The target was an N-acetyltransferase.

Target sequence: MSRDQKRKLMKPRRPETEKSSISIRKYLKPGDIGMVIHLHGVVYSEEQGWDETFDGYVAGPIARFATSRSERERIWIVEVEKAGEGRVVGSAAVVKASEEEAQLRWLLLAPEVRGLGLGRRLAEEAVEFSRSVGYPSIFLWTVRGLEAAESLYESLGFEETEEKTSEIWGGVVTEVRYDLKL

Starting antibody Fv, each chain numbered sequentially: VH: EVQLLESGGGLVQPGGSLRLSCAASGFIVIEQEMSWVRQAPGKGLEWVSSILPVSTSTYYADSVKGRFTISRDNSKNTLYLQMNSLRAEDTAVYYCARGGAGIIGGGEIFGVWGQGTTVTVSS VL: QAVLTQPASLSASPGASASLTCTLRSGISVGKYAIYWYQQKPGSPPQYLLRYHNDFSKQQGSGVPSRFSGSKDASANAGILLISGLQSEDEADYYCMISYDRGYVFGGGTKLTVL

Computed backbone of the complex, before any changes:
């Protein structure tokens, strides 16, 4: 049951009595994966000019994660709720890269929820979860020029360890690896 | 269960052409960086070409640029190397290999290899 | 000038340790690169062993014994593969590799003999 979402959508709108809240869920609901893919595609197209092939870079791996994740893996979904209806506005995940390494993936916030400390909170929760389930280290790949993301990772003690320059997503992109000992 | 199986090697004259195939099983080829690496008789390993995940972006060693073309057929889960204008120095065992640096994947570059297929360029 | 240089051969006794070096060309700092290591036995394809960038960024290939490990010697501008407790099956060719210049570059390989 959609928690009366269909029933609420059939009612007249009452915006003046609605309160919105931001919550972070640690479980998936129907539609979440599609929304994470959508956010990645649209946000990076607008902010970086990347083309539609980036959606595929996200879609394949996240679909497999959603159906096969283990107890050493986790996803966070950032949701804005109004009148009992939620909208996905961000994500983060810890994926098992090997027995020794966790990987932080799909960390993104829609622009309307930035500047609230949520990005740092998600990254910190991912790091702490990775430590709690026994990984000796965690790494991530990001893109040179995403200055807010690079600053965040550096402030958490991540160190740049590799880079790769390629022609992808409709442009020349330098991918950067960051690592943190846990 | 992950396997790579190369085929299409053989004897060819200088200036000739040959197409190598690498059938993949246990994973989806488009989701991985895939590469060709060669080894001339009695010599070391030499990277030849790579194709990036999801995209059509390709990279080549200078020694093969303009002569070799890497591609894949996602419906057959198969990687290819079209080799044109072959030279004696192209004589080698050609391996396909899975993995590369970047956002997709677990960070193992050339983590999985095929058995290789032999190309001999001789008059 | 080769980007990566490895000695052609190295011999060591069973039970001892072997230290295989992978030296980067002058002007290319080993501190900037993750070093990838591969083993190749006669008649077989190469196999991935491990990656080493530093003690916070390293990874052992699946099924690779812990007696194989990576390190770096910054003063020699070199990556190092250490094999401790040598066994007869460790006799093989060993290659280092880095991601370099929008591609990949291998060293010339070292033939390890276990006598």

Every structure and change in binding described here was predicted by computation, and none was measured.

Round 1 mutated VH serine 57 to arginine, in CDR-H2, and computed binding went down. The serine had made a hydrogen bond to the backbone of target Glu167. Arginine instead lay against that glutamate and formed a salt bridge with it, and VL Arg102 also paired with Glu167. The new charge pairs apparently did not repay the lost backbone bond, perhaps because long, flexible side chains are costly to hold in place. The starting design remained the incumbent.

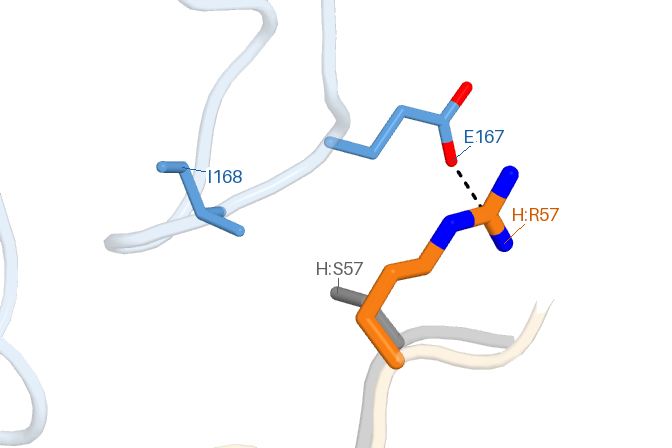
VH serine 57 to arginine, with the old side chain in gray, the new one in orange, and target Glu167 and Ile168 in blue. The close-ups each come from a single predicted structure, whose polar contacts are dashed; the text counts only contacts that most of the models share.

In round 2, VH isoleucine 104 to asparagine, in CDR-H3, gave a better predicted binder. Isoleucine had simply rested against target Tyr57. Asparagine kept that contact and added hydrogen bonds to the Tyr57 backbone and to target Arg105. An amide can both donate and accept hydrogen bonds, so it probably satisfied polar groups that a hydrocarbon of similar size could only cover. This variant became the incumbent.

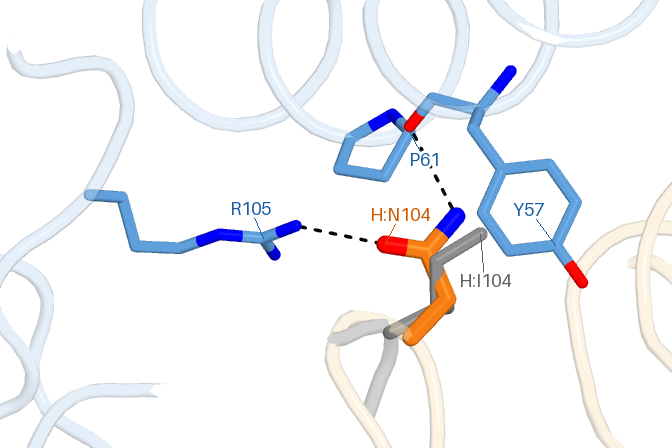
VH isoleucine 104 to asparagine, beside target Tyr57, Pro61 and Arg105.

Round 3 changed VH alanine 101 to tryptophan, also in CDR-H3, which was predicted to weaken binding. Alanine had sat against target Trp141 and Lys164, with its backbone hydrogen-bonded to the lysine. Tryptophan reached further, to target Glu162 and Glu163, but the backbone bond disappeared, as did a contact between VL Arg102 and target Thr165. The large ring may have gained surface by displacing the loop. Alanine was kept.

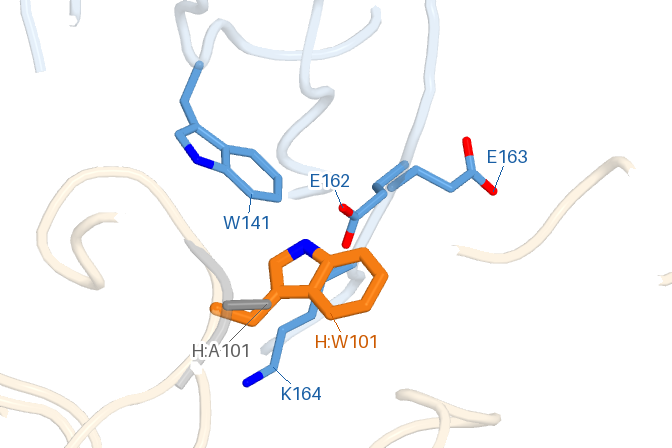
VH alanine 101 to tryptophan, with target Trp141, Glu162, Glu163 and Lys164.

Round 4 took VL tyrosine 36 to phenylalanine, in CDR-L1, and left computed binding about where it was. Removing the hydroxyl removed a hydrogen bond to target Glu162, and the remaining ring had no lasting contact with the target. VL Arg102 also left target Thr165, while VL Arg51 gained a salt bridge to Glu162. Either the hydrogen bond was worth little or the new bridge compensated for it. The incumbent kept its tyrosine.

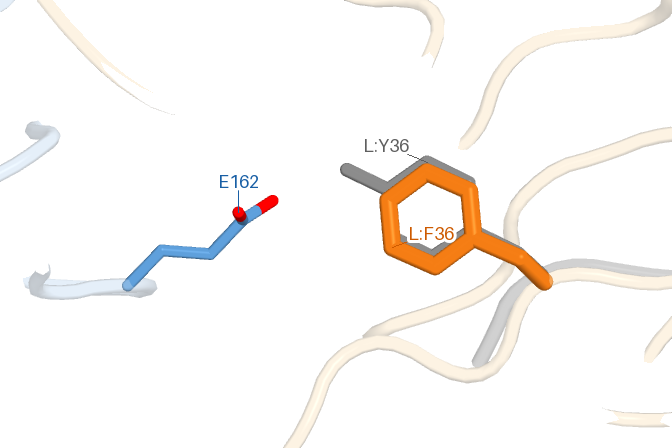
VL tyrosine 36 to phenylalanine, next to target Glu162.

In round 5, VL alanine 34 to tyrosine, again in CDR-L1, produced a poorer predicted binder. Alanine had touched only target Glu162, whereas tyrosine also reached target Thr161 and Arg177 and hydrogen-bonded to Asp179. However, VL Ser57 lost its own bond to that aspartate, and the backbone of VH Pro53 lost its bond to target Tyr57. The extra bulk seems to have disturbed contacts on both chains, and the mutation was dropped.

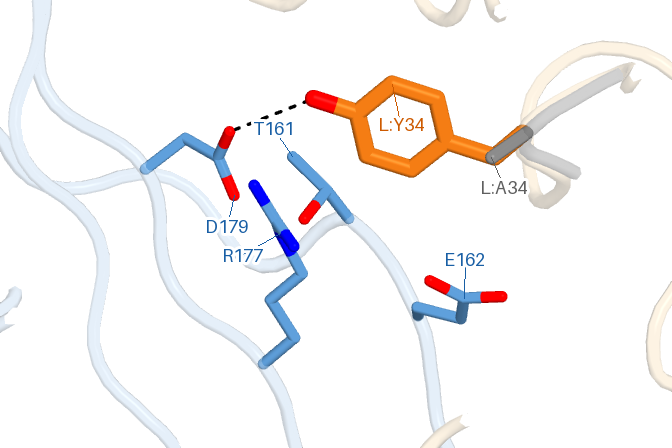
VL alanine 34 to tyrosine, among target Thr161, Glu162, Arg177 and Asp179.

Round 6 mutated VL arginine 51 to aspartate, in the framework, and computed binding fell sharply. Arginine had formed a salt bridge with target Glu101, despite lying near the like charge of target Arg177. The variant could not be placed reliably on the target, so its contacts were unknown. A plausible reading is that reversing the charge replaced attraction with repulsion among the target's acidic residues, outweighing any relief near Arg177. Arginine stayed.

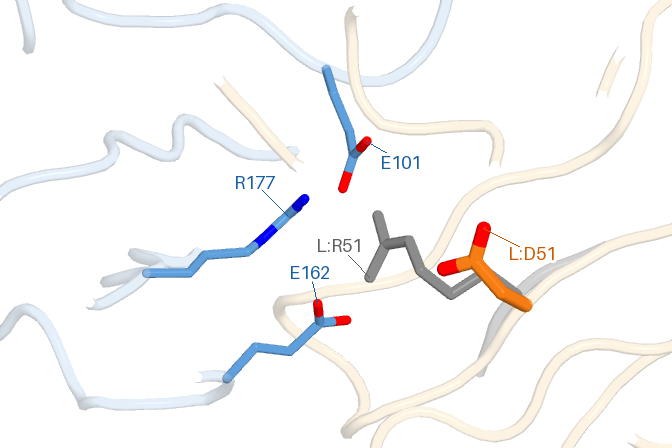
VL arginine 51 to aspartate, overlaid on the earlier design's pose, with target Glu101, Glu162 and Arg177.

Round 7 changed VH asparagine 104 to phenylalanine and gave a far poorer predicted binder. The ring pressed against target Tyr57, Val58, Pro61 and Arg105, and VH Tyr59 gained a contact with target Glu167. Gone, however, were the asparagine's hydrogen bonds to the Tyr57 backbone and Arg105. Covering those polar groups without offering them partners probably cost more than the wider packing returned. The incumbent was unchanged.

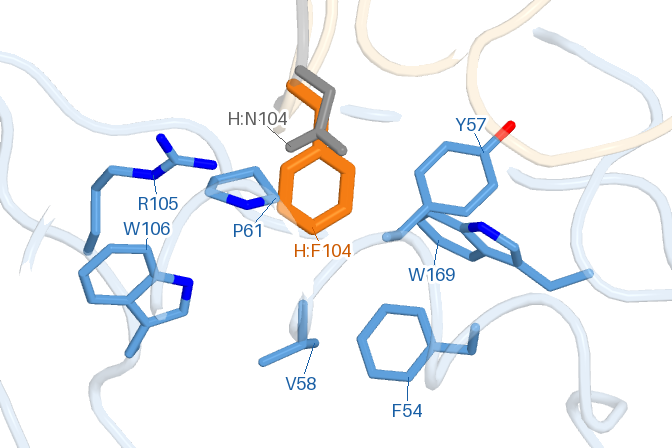
VH asparagine 104 to phenylalanine, with target residues including Tyr57, Val58, Pro61 and Arg105.

In round 8, VL arginine 102 to proline, in CDR-L3, made no appreciable difference to predicted binding. Arginine had leaned on target Thr165, and proline found no consistent partner. That so drastic a change in chemistry was tolerated suggested that this contact contributed little. The mutation was not carried forward.

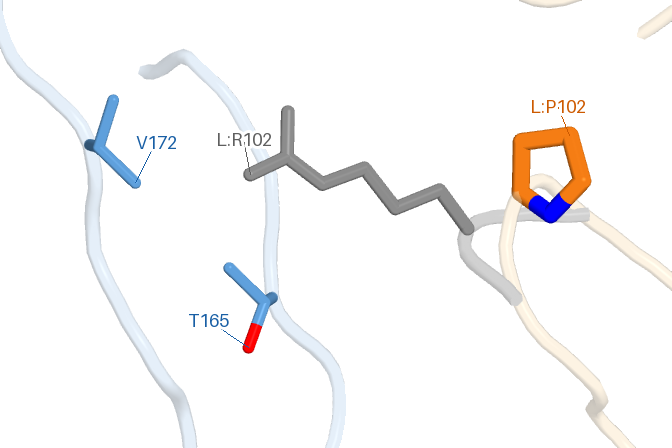
VL arginine 102 to proline, near target Thr165 and Val172.

Round 9 took VH asparagine 104 to methionine, and computed binding dropped. Methionine lay against target Tyr57 and Pro61 but did not replace the amide's hydrogen bonds, and VH Pro53 no longer packed against target Tyr57. Branched, aromatic and flexible nonpolar side chains had now all trailed asparagine, which pointed to hydrogen bonding as the need at this position. Asparagine was retained.

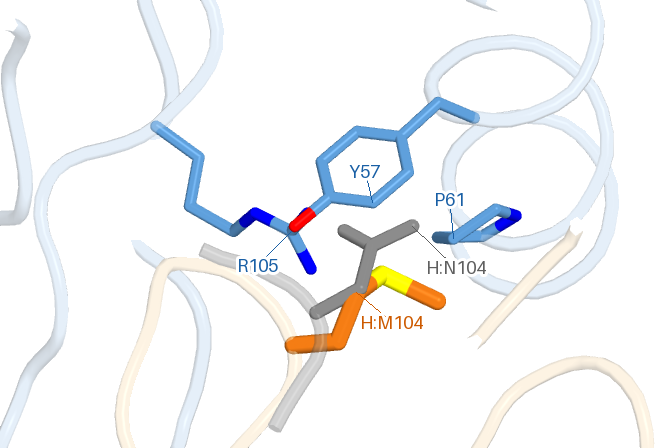
VH asparagine 104 to methionine, with target Tyr57, Pro61 and Arg105.

In round 10, VL histidine 53 to glutamate, in CDR-L2, was predicted to weaken binding greatly. Histidine had rested on target Thr161, but no trustworthy arrangement of the complex emerged for the variant. Because target Glu160, Glu162 and Asp179 lay nearby, charge repulsion was a reasonable explanation, though there were no new contacts to check it against. The incumbent stood.

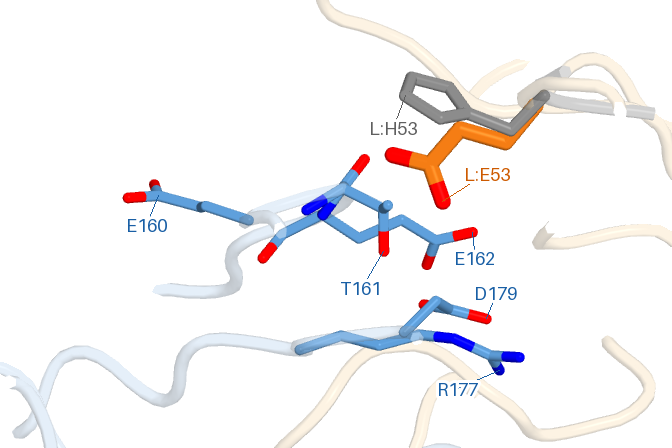
VL histidine 53 to glutamate, overlaid on the earlier design's pose, with target Glu160, Thr161, Glu162, Arg177 and Asp179.

Round 11 mutated VL histidine 53 to phenylalanine, and computed binding went up. Phenylalanine sat on target Thr161 as histidine had, while neighbouring VL Asn54 gained a hydrogen bond to target Glu159. An uncharged, less polar ring may have suited the threonine's methyl group and helped position the loop for that bond. The new incumbent carried VL Phe53 together with VH Asn104.

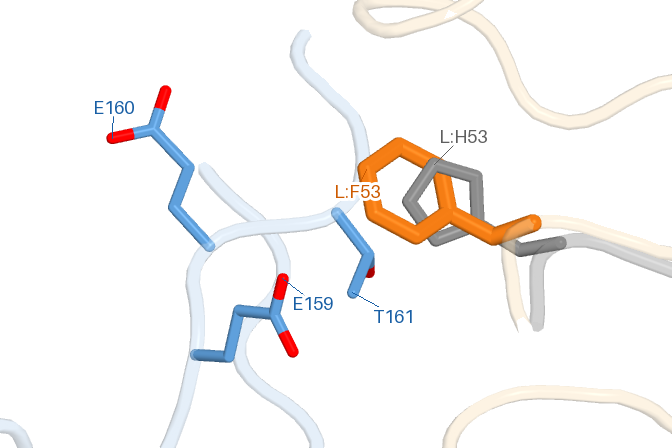
VL histidine 53 to phenylalanine, beside target Glu159, Glu160 and Thr161.

Round 12 changed VH alanine 101 to isoleucine, with predicted binding essentially unchanged. Isoleucine preserved the packing against target Trp141 and Lys164 and, unlike tryptophan, the backbone bond to Lys164, which may explain why it was tolerated. Elsewhere, VH Glu31 lost contact with target Gly60, VH Ile103 lost a backbone bond to target Gln103, and VL Arg51 lost a salt bridge to target Asp179. With no net benefit from the larger side chain, alanine stayed.

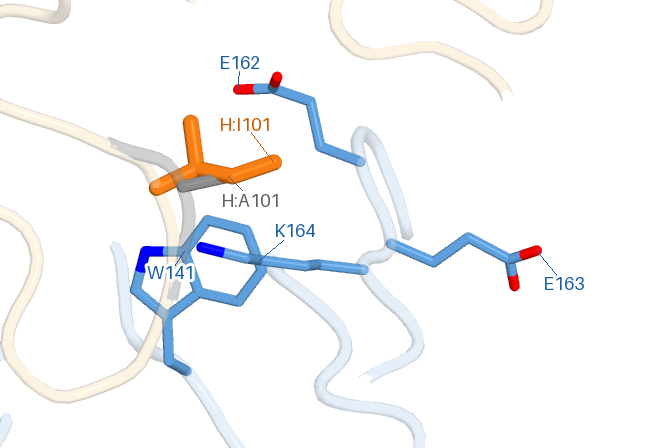
VH alanine 101 to isoleucine, with target Trp141, Glu162, Glu163 and Lys164.

Round 13 repeated VH asparagine 104 to phenylalanine, now alongside VL Phe53, and computed binding again went down steeply. The ring contacted target Tyr57, Pro61 and Arg105, and VL Ser57 gained a contact with target Thr161, but the amide's hydrogen bonds were lost as before. The similar result in both backgrounds suggested a cause local to VH position 104. The mutation was discarded.

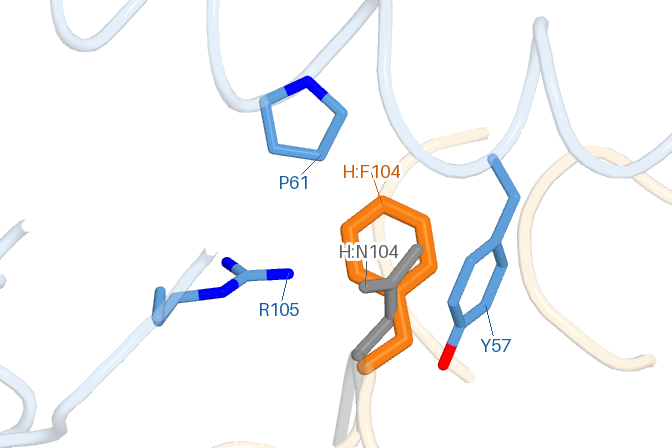
VH asparagine 104 to phenylalanine, next to target Tyr57, Pro61 and Arg105.

In round 14, VH isoleucine 103 to methionine, in CDR-H3, was predicted to strengthen binding. Isoleucine had nestled against target Trp141, Trp169 and Glu175, with backbone hydrogen bonds to target Gln103 and Glu175. Methionine kept all of these, reached target Tyr57 and Thr142, and added a backbone bond to target Arg105, although VH Pro53 lost its backbone bond to Tyr57. The longer, unbranched side chain probably fitted this aromatic pocket more fully. The variant became the incumbent.

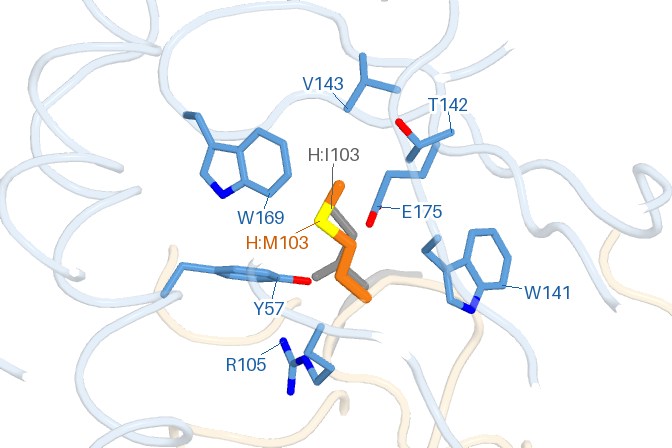
VH isoleucine 103 to methionine, among target Tyr57, Arg105, Trp141, Thr142, Trp169 and Glu175.

Round 15 mutated VH serine 57 to tryptophan and yielded a poorer predicted binder. Tryptophan lay against target Glu167 without the serine's hydrogen bond to its backbone. VH Tyr59 lost its bond to the same backbone, and VH Met103 lost contact with target Thr142. As with arginine, a large side chain seemed a poor exchange for a small, well-placed hydroxyl. Serine was kept.

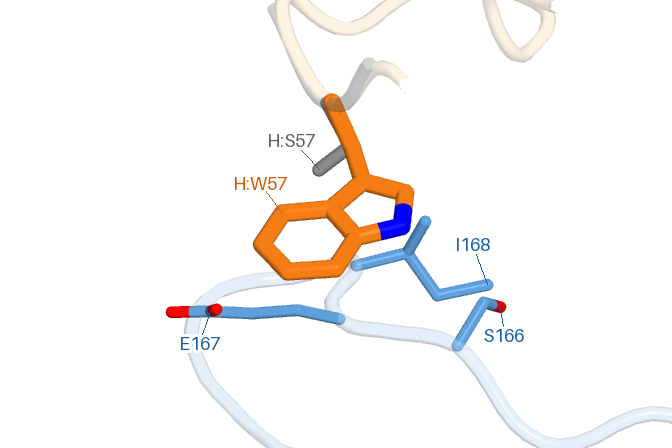
VH serine 57 to tryptophan, beside target Ser166, Glu167 and Ile168.

The best design overall was the incumbent from round 14, a far better predicted binder than the start, with a confidently modelled interface. It combined VH isoleucine 104 to asparagine, VL histidine 53 to phenylalanine and VH isoleucine 103 to methionine.

Final sequence: VH: EVQLLESGGGLVQPGGSLRLSCAASGFIVIEQEMSWVRQAPGKGLEWVSSILPVSTSTYYADSVKGRFTISRDNSKNTLYLQMNSLRAEDTAVYYCARGGAGMNGGGEIFGVWGQGTTVTVSS VL: QAVLTQPASLSASPGASASLTCTLRSGISVGKYAIYWYQQKPGSPPQYLLRYFNDFSKQQGSGVPSRFSGSKDASANAGILLISGLQSEDEADYYCMISYDRGYVFGGGTKLTVL

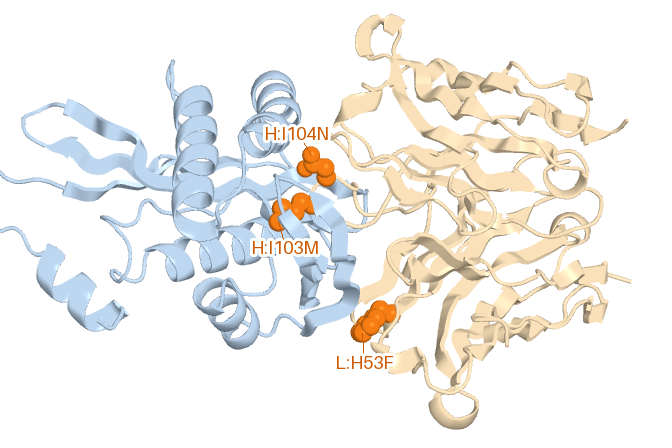
The whole final complex, with the target in pale blue, the binder in pale orange, and side chains that differ from the start as orange spheres.

Against this target, the predictions favored a CDR-H3 that combined nonpolar packing with well-placed hydrogen bonds. At VH 103 they preferred flexible methionine among target Tyr57, Trp141 and Trp169, and at VH 104 a small amide able to bond to the target's Tyr57 backbone and Arg105. VH 101 accepted alanine or isoleucine, both of which preserved the backbone bond to target Lys164. In CDR-H2, serine was favored at VH 57, where it bonded to the backbone of target Glu167. VH Glu31 and Glu33 formed modelled salt bridges with target Arg64 and Lys164, although their importance went untested.

On the VL side, which faced a largely acidic surface, the predictions favored arginine at 51, an uncharged aromatic ring at 53 and a small residue at 34, while the Tyr36 hydroxyl and the Arg102 side chain each appeared dispensable. They argued most strongly against negative charge at VL 51 or 53 and phenylalanine at VH 104, and also against the other nonpolar residues tried at VH 104, tryptophan at VH 101, and bulk at VH 57 or VL 34. Added contact surface was generally disfavored when it came at the expense of the hydrogen bonds already made at that position.